# Redesigning a nanobody against Paenibacillus acylphosphatase

The nanobody covers a mostly helical surface of Paenibacillus acylphosphatase. At its center is a hydrophobic patch of phenylalanine, isoleucine, methionine and cysteine, bordered by polar side chains and a positively charged loop.

Target: MVRKQIVFSGRVQNVGFRLEIYTIAERMKLTGRVQNLNDGSVEVEVQGEEQRISFLVHCMKSLKRASVKKVTMSDLPLNESEKDFTIVK

Starting nanobody: QVQLQESGGGLVQAGGSLRLSCAASGSNFRILAFGWYRQAPGKEREQVAGIASDGFTFYADSVKGRFTISRDNDTVYLQMNSLKPEDTAVYYCAAYATDSSGYGLPRFYWGQGTQVTVSS

The predicted pose of the binder on its target:
Amino acid sequence: MVRKQIVFSGRVQNVGFRLEIYTIAERMKLTGRVQNLNDGSVEVEVQGEEQRISFLVHCMKSLKRASVKKVTMSDLPLNESEKDFTIVK
Amino acid sequence: QVQLQESGGGLVQAGGSLRLSCAASGSNFRILAFGWYRQAPGKEREQVAGIASDGFTFYADSVKGRFTISRDNDTVYLQMNSLKPEDTAVYYCAAYATDSSGYGLPRFYWGQGTQVTVSS
């Protein structure tokens, strides 16, 4: 059980990217949130089993309608009260 | 639409091996990821392994070192070695797939399952 902050940079906004992250996170039983940032990137805080988080990232890098140029990852403290995955407006 | 068909299940002695196969077929699809799940009687379905389109794999802790997931085009395999009675379950293939253009909304698809029974 780990928590990560992940930032996806490139052509990643307005291509259904947040919806796909949500869909994969739900299937992988990951919790957290995803949002667009003002600089055009997508930021994810995600919590769960580390290999499943990595699987999510690999799936997102393969999407044809997006172009992921950079992925950064940082460790975060666990949020043990978190129960779902949400898209932030 | 995508149809998934599993094969290769059966009865095997503890310590034995089986290889499961799952072929995806249909029209207008592109596979983004495959996975194998299993469900034993009275238990929740659990993910056993996954493989992304770039070849990244993951495994449940209970099968690491014994099971290997692999993919050849639209067919996914699960090589199961050193089988234990605890591995007895119905094994399901799953696919995360979009349309052939790659621009459609991806969805998860399930196979019908194949029984694996490991006797002691």

All structures and changes in binding described here are computed, not measured. Numbering runs sequentially along each chain, without an antibody scheme. Swaps are always in the binder, and each variant is made from, and compared with, the best design so far, called the working design.

1. F56→R/Y103→R replaces two aromatics: F56 in CDR2 lies against target S54, F55 and H58, and Y103 in CDR3 against target K64 and R65. Predicted binding is much weaker. No reliable pose emerges, but losing ring packing while adding positive charge near a basic loop is a plausible cause.

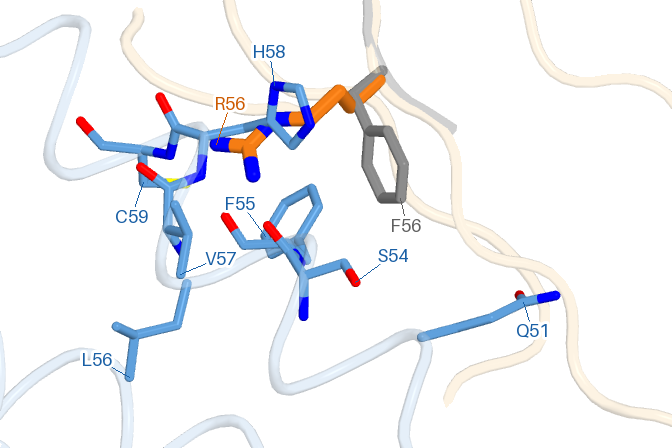
F56→R is overlaid on the earlier pose near target S54, F55 and H58, with the old side chain gray, the new one orange and target residues blue. Dashes in these pictures mark polar contacts in a single prediction; the discussion ignores those that don't recur across predictions.

2. Y59→W/G102→I changes a CDR2 residue whose backbone hydrogen-bonds to target Q51 and a CDR3 glycine that grazes target K64 and R65. The variant comes out behind in the prediction. The hydrogen bond disappears and binder Y103 loses its packing, suggesting that the added bulk shifts the loops.

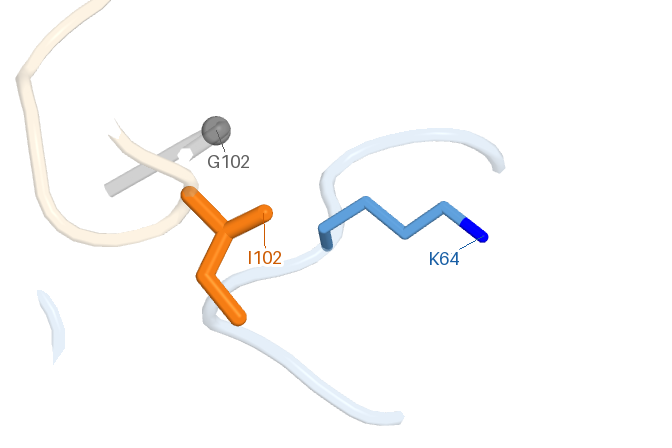
G102→I is shown beside target K64.

3. I51→W/P106→T alters I51 in CDR2, which just brushes target F55, and P106 in CDR3, which rests on target E20. The pair is predicted to be very harmful. The binder cannot be placed with confidence, so contacts offer no explanation.

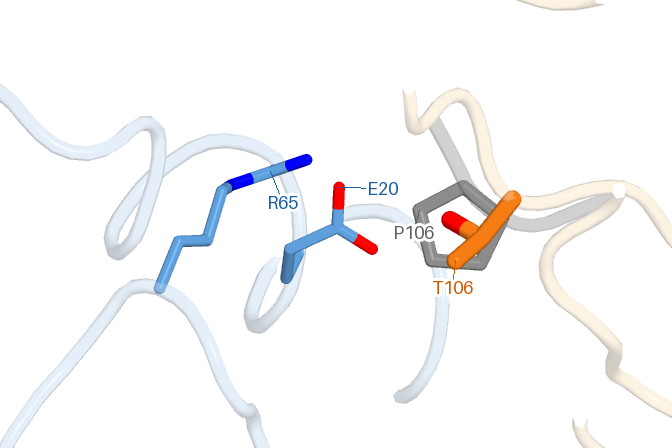
P106→T is overlaid on the earlier pose near target E20 and R65.

4. A33→F/F56→Y involves two residues touching target F55, one in CDR1 and one in CDR2. The variant is predicted to stabilize the complex and becomes the working design. F33 reaches target M28 and C59 as well as F55, Y56 keeps the old ring's contacts, and binder K64 gains a salt bridge to target E49. Fuller coverage of the hydrophobic patch probably helps, though neither swap is tested alone.

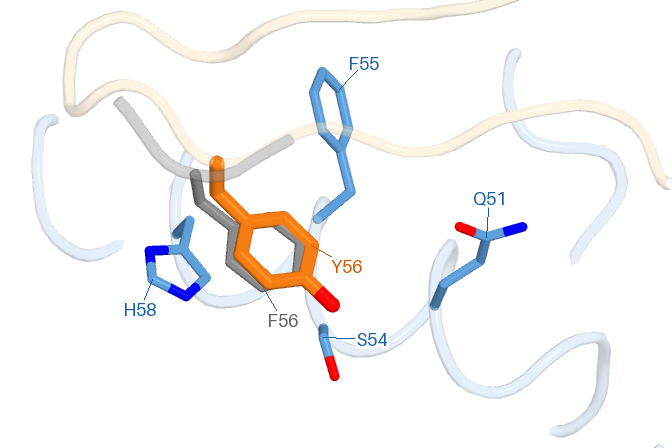
F56→Y is shown with target Q51, S54, F55 and H58.

5. G50→E/G104→R/F108→L changes a glycine skimming target F55, a glycine whose backbone bonds to target R65, and a CDR3 ring lying on target R27. Together the swaps are expected to reduce affinity sharply. E50 presses against target M28 and F55, R104 makes no lasting contact, and L108 still meets target R27. Burying a charge against the hydrophobic patch is a likely cost.

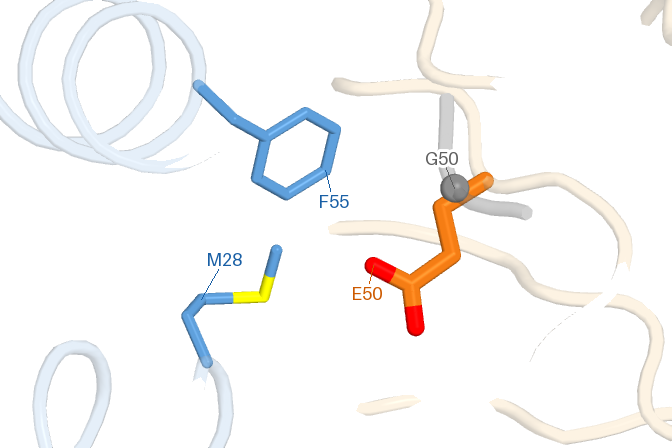
G50→E is shown with target M28 and F55.

6. Y56→L/Y96→I removes the ring on target S54, F55 and H58, along with a CDR3 tyrosine that hydrogen-bonds to target E20 and touches T23 and I24. The variant falls far behind in the prediction. There is no dependable pose, but aliphatic side chains may be poor substitutes for flat rings and a hydroxyl.

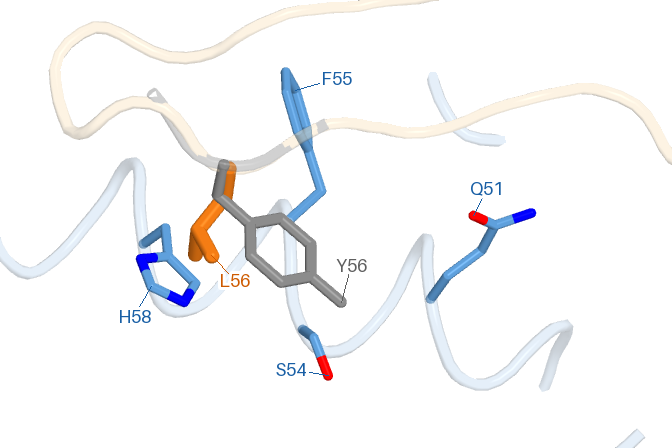
Y56→L is overlaid on the earlier pose near target S54, F55 and H58.

7. F58→V/T98→P shrinks a CDR2 residue touching target M28, Q51, R52 and F55, and changes a CDR3 threonine with no stable contact. Predicted binding is much stronger, and both swaps are carried forward. V58 retains target Q51 and F55, while P98 meets target L63. Binder L32 gains contact with target S62, and the backbone of binder D99 bonds to target R65. Valine may allow closer seating and proline may stiffen CDR3, but their contributions cannot be separated.

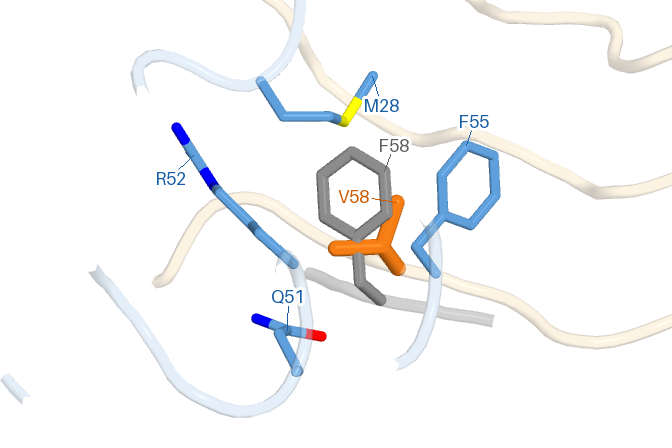
F58→V is shown with target M28, Q51, R52 and F55.

8. F29→R/R30→N/F108→I changes F29, which has no regular target partner, R30, which sits against the like-charged target K64, and F108, on target R27. The combination is predicted to be harmless but no real gain, so the working design stays. N30 and I108 keep their predecessors' partners, consistent with a little-changed interface.

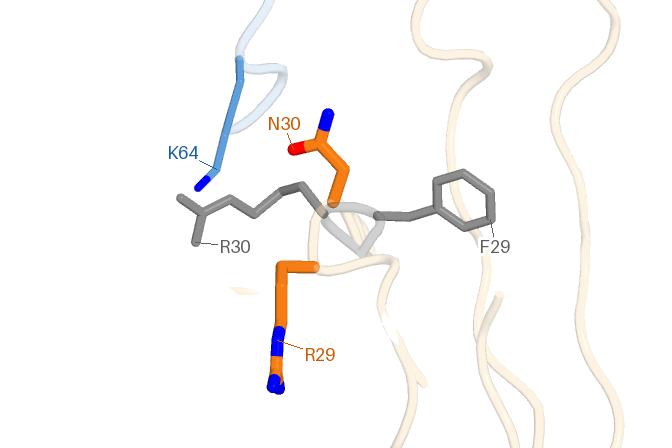
R30→N and F29→R are shown with target K64.

9. L32→F/S101→D enlarges a CDR1 leucine nestled against target C59, S62 and L63, and replaces a CDR3 serine grazing target R65. The swaps are predicted to destabilize the complex greatly. F32 now touches target I24 and L63, binder P98 loses its hold on that leucine, and D101 finds no steady partner. The larger ring may crowd out the proline.

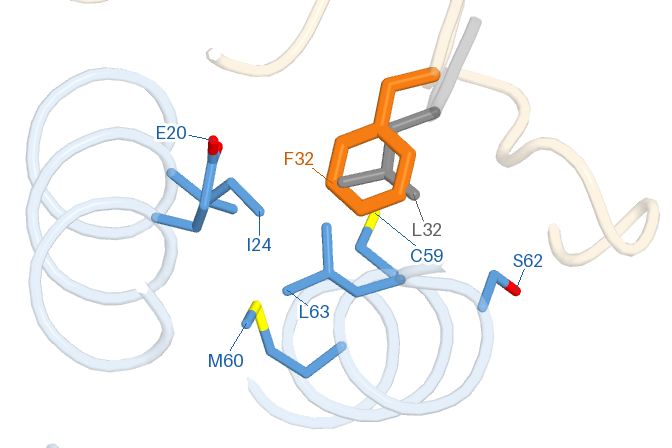
L32→F is shown with target I24, C59, S62 and L63.

10. V58→T/F108→E puts polar groups where valine touches target Q51 and F55 and phenylalanine touches target R27. Predicted binding is far weaker. Yet T58 hydrogen-bonds to target Q51 and E108 forms a salt bridge with target R27, so the contacts alone do not explain the loss. The new bonds may fail to repay the cost of stripping water from these groups.

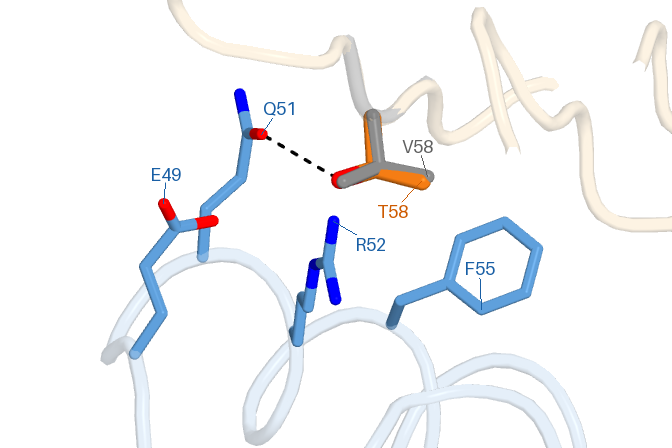
V58→T is shown with target E49, Q51, R52 and F55.

11. R30→N/G102→S/F108→I changes the arginine beside target K64, a glycine lightly touching target V15, G16 and R65, and the ring on target R27. This variant comes out ahead in the prediction and becomes the working design. N30 hydrogen-bonds to the backbone of target S62 and K64, I108 stays on target R27, and binder D99 gains a salt bridge to target R65. S102 has no persistent contact. Variant 8 shares the other swaps, so the difference lies in adding S102, keeping F29, or both, perhaps through loop shape.

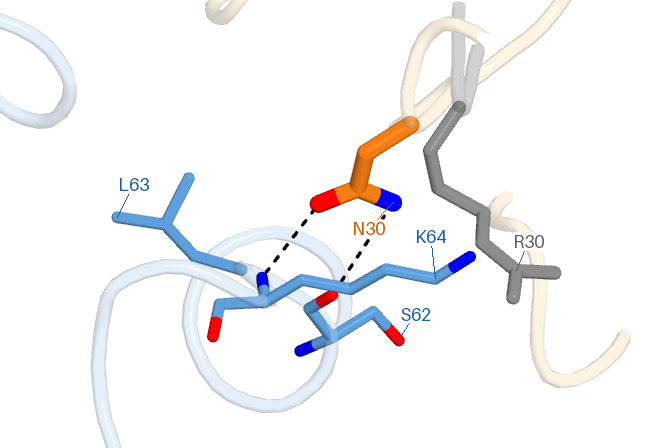
R30→N is shown with target S62, L63 and K64.

12. V58→Y/Y96→K/D99→Q replaces the valine on target Q51, R52 and F55, the tyrosine bonded to target E20, and the aspartate paired with target R65. A large drop in affinity is expected. Y58 hydrogen-bonds to target R52, K96 pairs with target E20, and Q99 touches target L19. These gains apparently cannot offset losing the tyrosine's packing on target I24, the bridge to target R65 and the hydrogen bonds of binder N30.

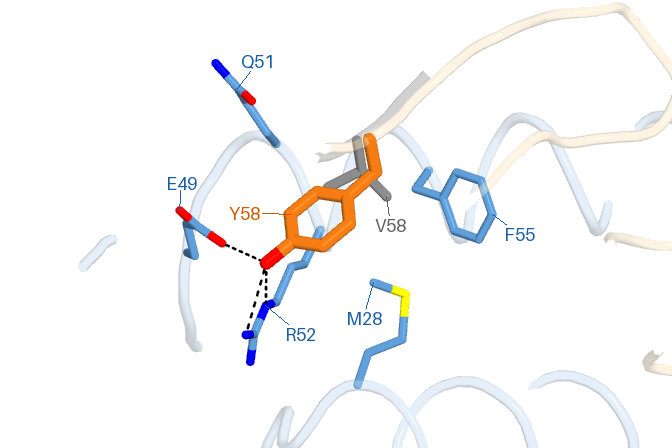
V58→Y is shown with target M28, Q51, R52 and F55.

13. F33→W/Y59→L enlarges the ring on target I24, F55 and C59, and changes the residue whose backbone bonds to target Q51. The pair is predicted to be harmful. L59 keeps that bond, but W33 trades target I24 for R27, and binder N30 loses its hydrogen bonds. Tryptophan may be large enough to displace CDR1.

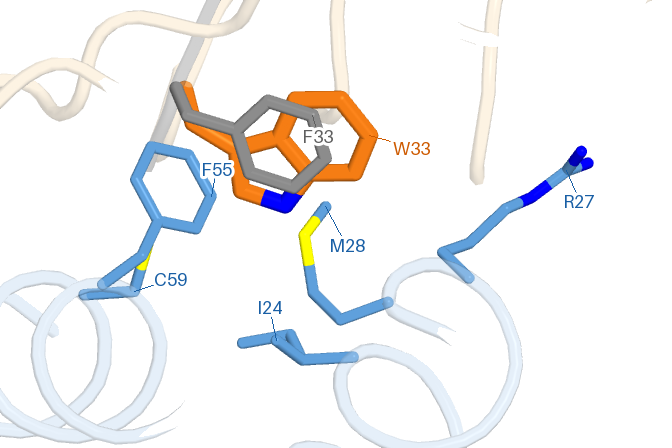
F33→W is shown with target I24, R27, F55 and C59.

14. L32→W/D54→H/P98→H changes the leucine on target S62 and L63, a CDR2 aspartate hydrogen-bonded to target H58, and the proline on target E20 and L63. The prediction puts this variant far behind. No trustworthy pose results, and crowding by the larger side chains is one possible reason.

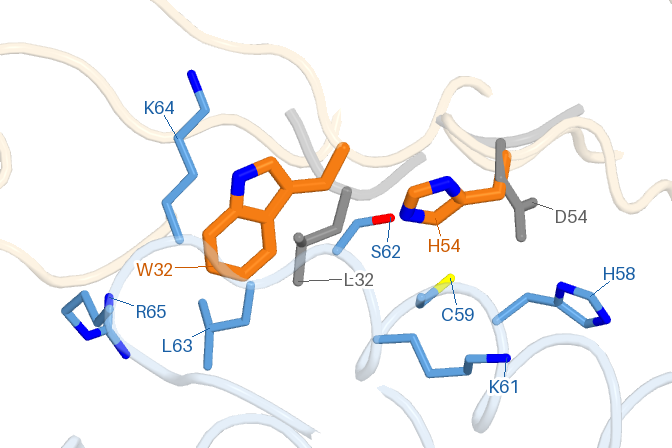
L32→W and D54→H are overlaid on the earlier pose near target H58, S62 and L63.

15. V58→Y/I108→V enlarges the side chain on target Q51, R52 and F55 and shortens the one on target R27. The complex is predicted to be strongly destabilized. With no settled pose, the cause is uncertain, though the result fits a preference for a small residue at binder position 58.

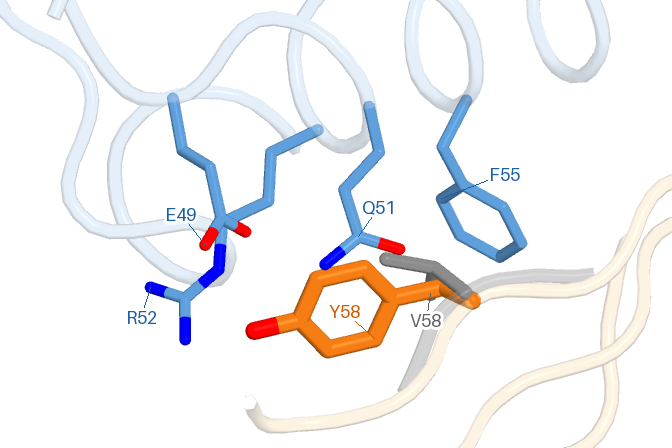
V58→Y is overlaid on the earlier pose near target Q51, R52 and F55.

16. D54→Q/V58→M lengthens both the residue bonded to target H58 and the one against target Q51, R52 and F55. Predicted binding is much weaker. The pose is again uncertain, but longer, more flexible side chains may fit poorly along this helix.

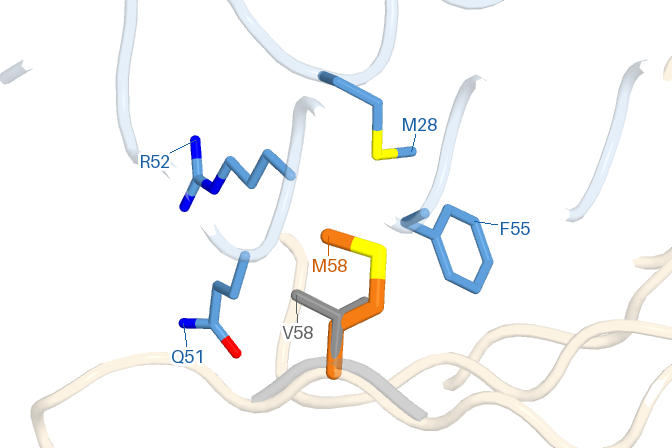
V58→M is overlaid on the earlier pose near target M28, Q51, R52 and F55.

The best design overall is variant 11, which carries R30→N/A33→F/F56→Y/F58→V/T98→P/G102→S/F108→I. It comes out far ahead of the start in the prediction, with a confidently modelled interface.

Final nanobody: QVQLQESGGGLVQAGGSLRLSCAASGSNFNILFFGWYRQAPGKEREQVAGIASDGYTVYADSVKGRFTISRDNDTVYLQMNSLKPEDTAVYYCAAYAPDSSSYGLPRIYWGQGTQVTVSS

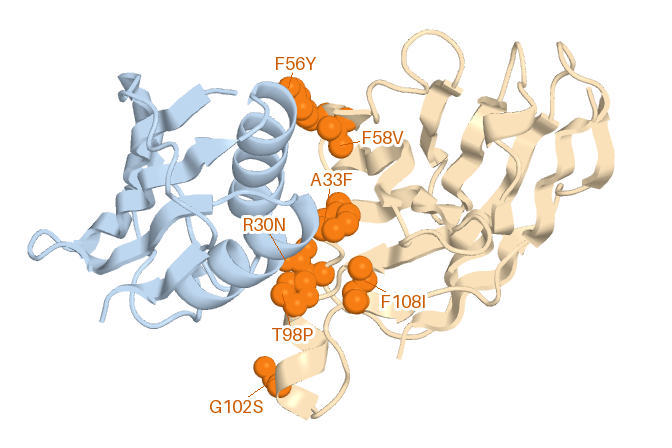
The final complex is shown with the target pale blue, the binder pale orange and side chains that differ from the start as orange spheres.

Because the swaps come in groups, preferences at single positions are inferences. Around target F55, the predictions favor a binder with phenylalanine at 33, an aromatic ring at 56 and a small nonpolar residue at 58. Along the target's S62 to R65 stretch, they favor asparagine at 30 for bonds to the backbone, leucine at 32 and proline at 98 for packing, and aspartate at 99 for a salt bridge. They also favor keeping binder D54 on target H58, binder Y96 on target E20 and I24, and isoleucine or phenylalanine at 108 against target R27. They disfavor charge on the hydrophobic patch, further bulk at binder positions 32, 33 and 58, and giving up nonpolar packing for a new polar bond.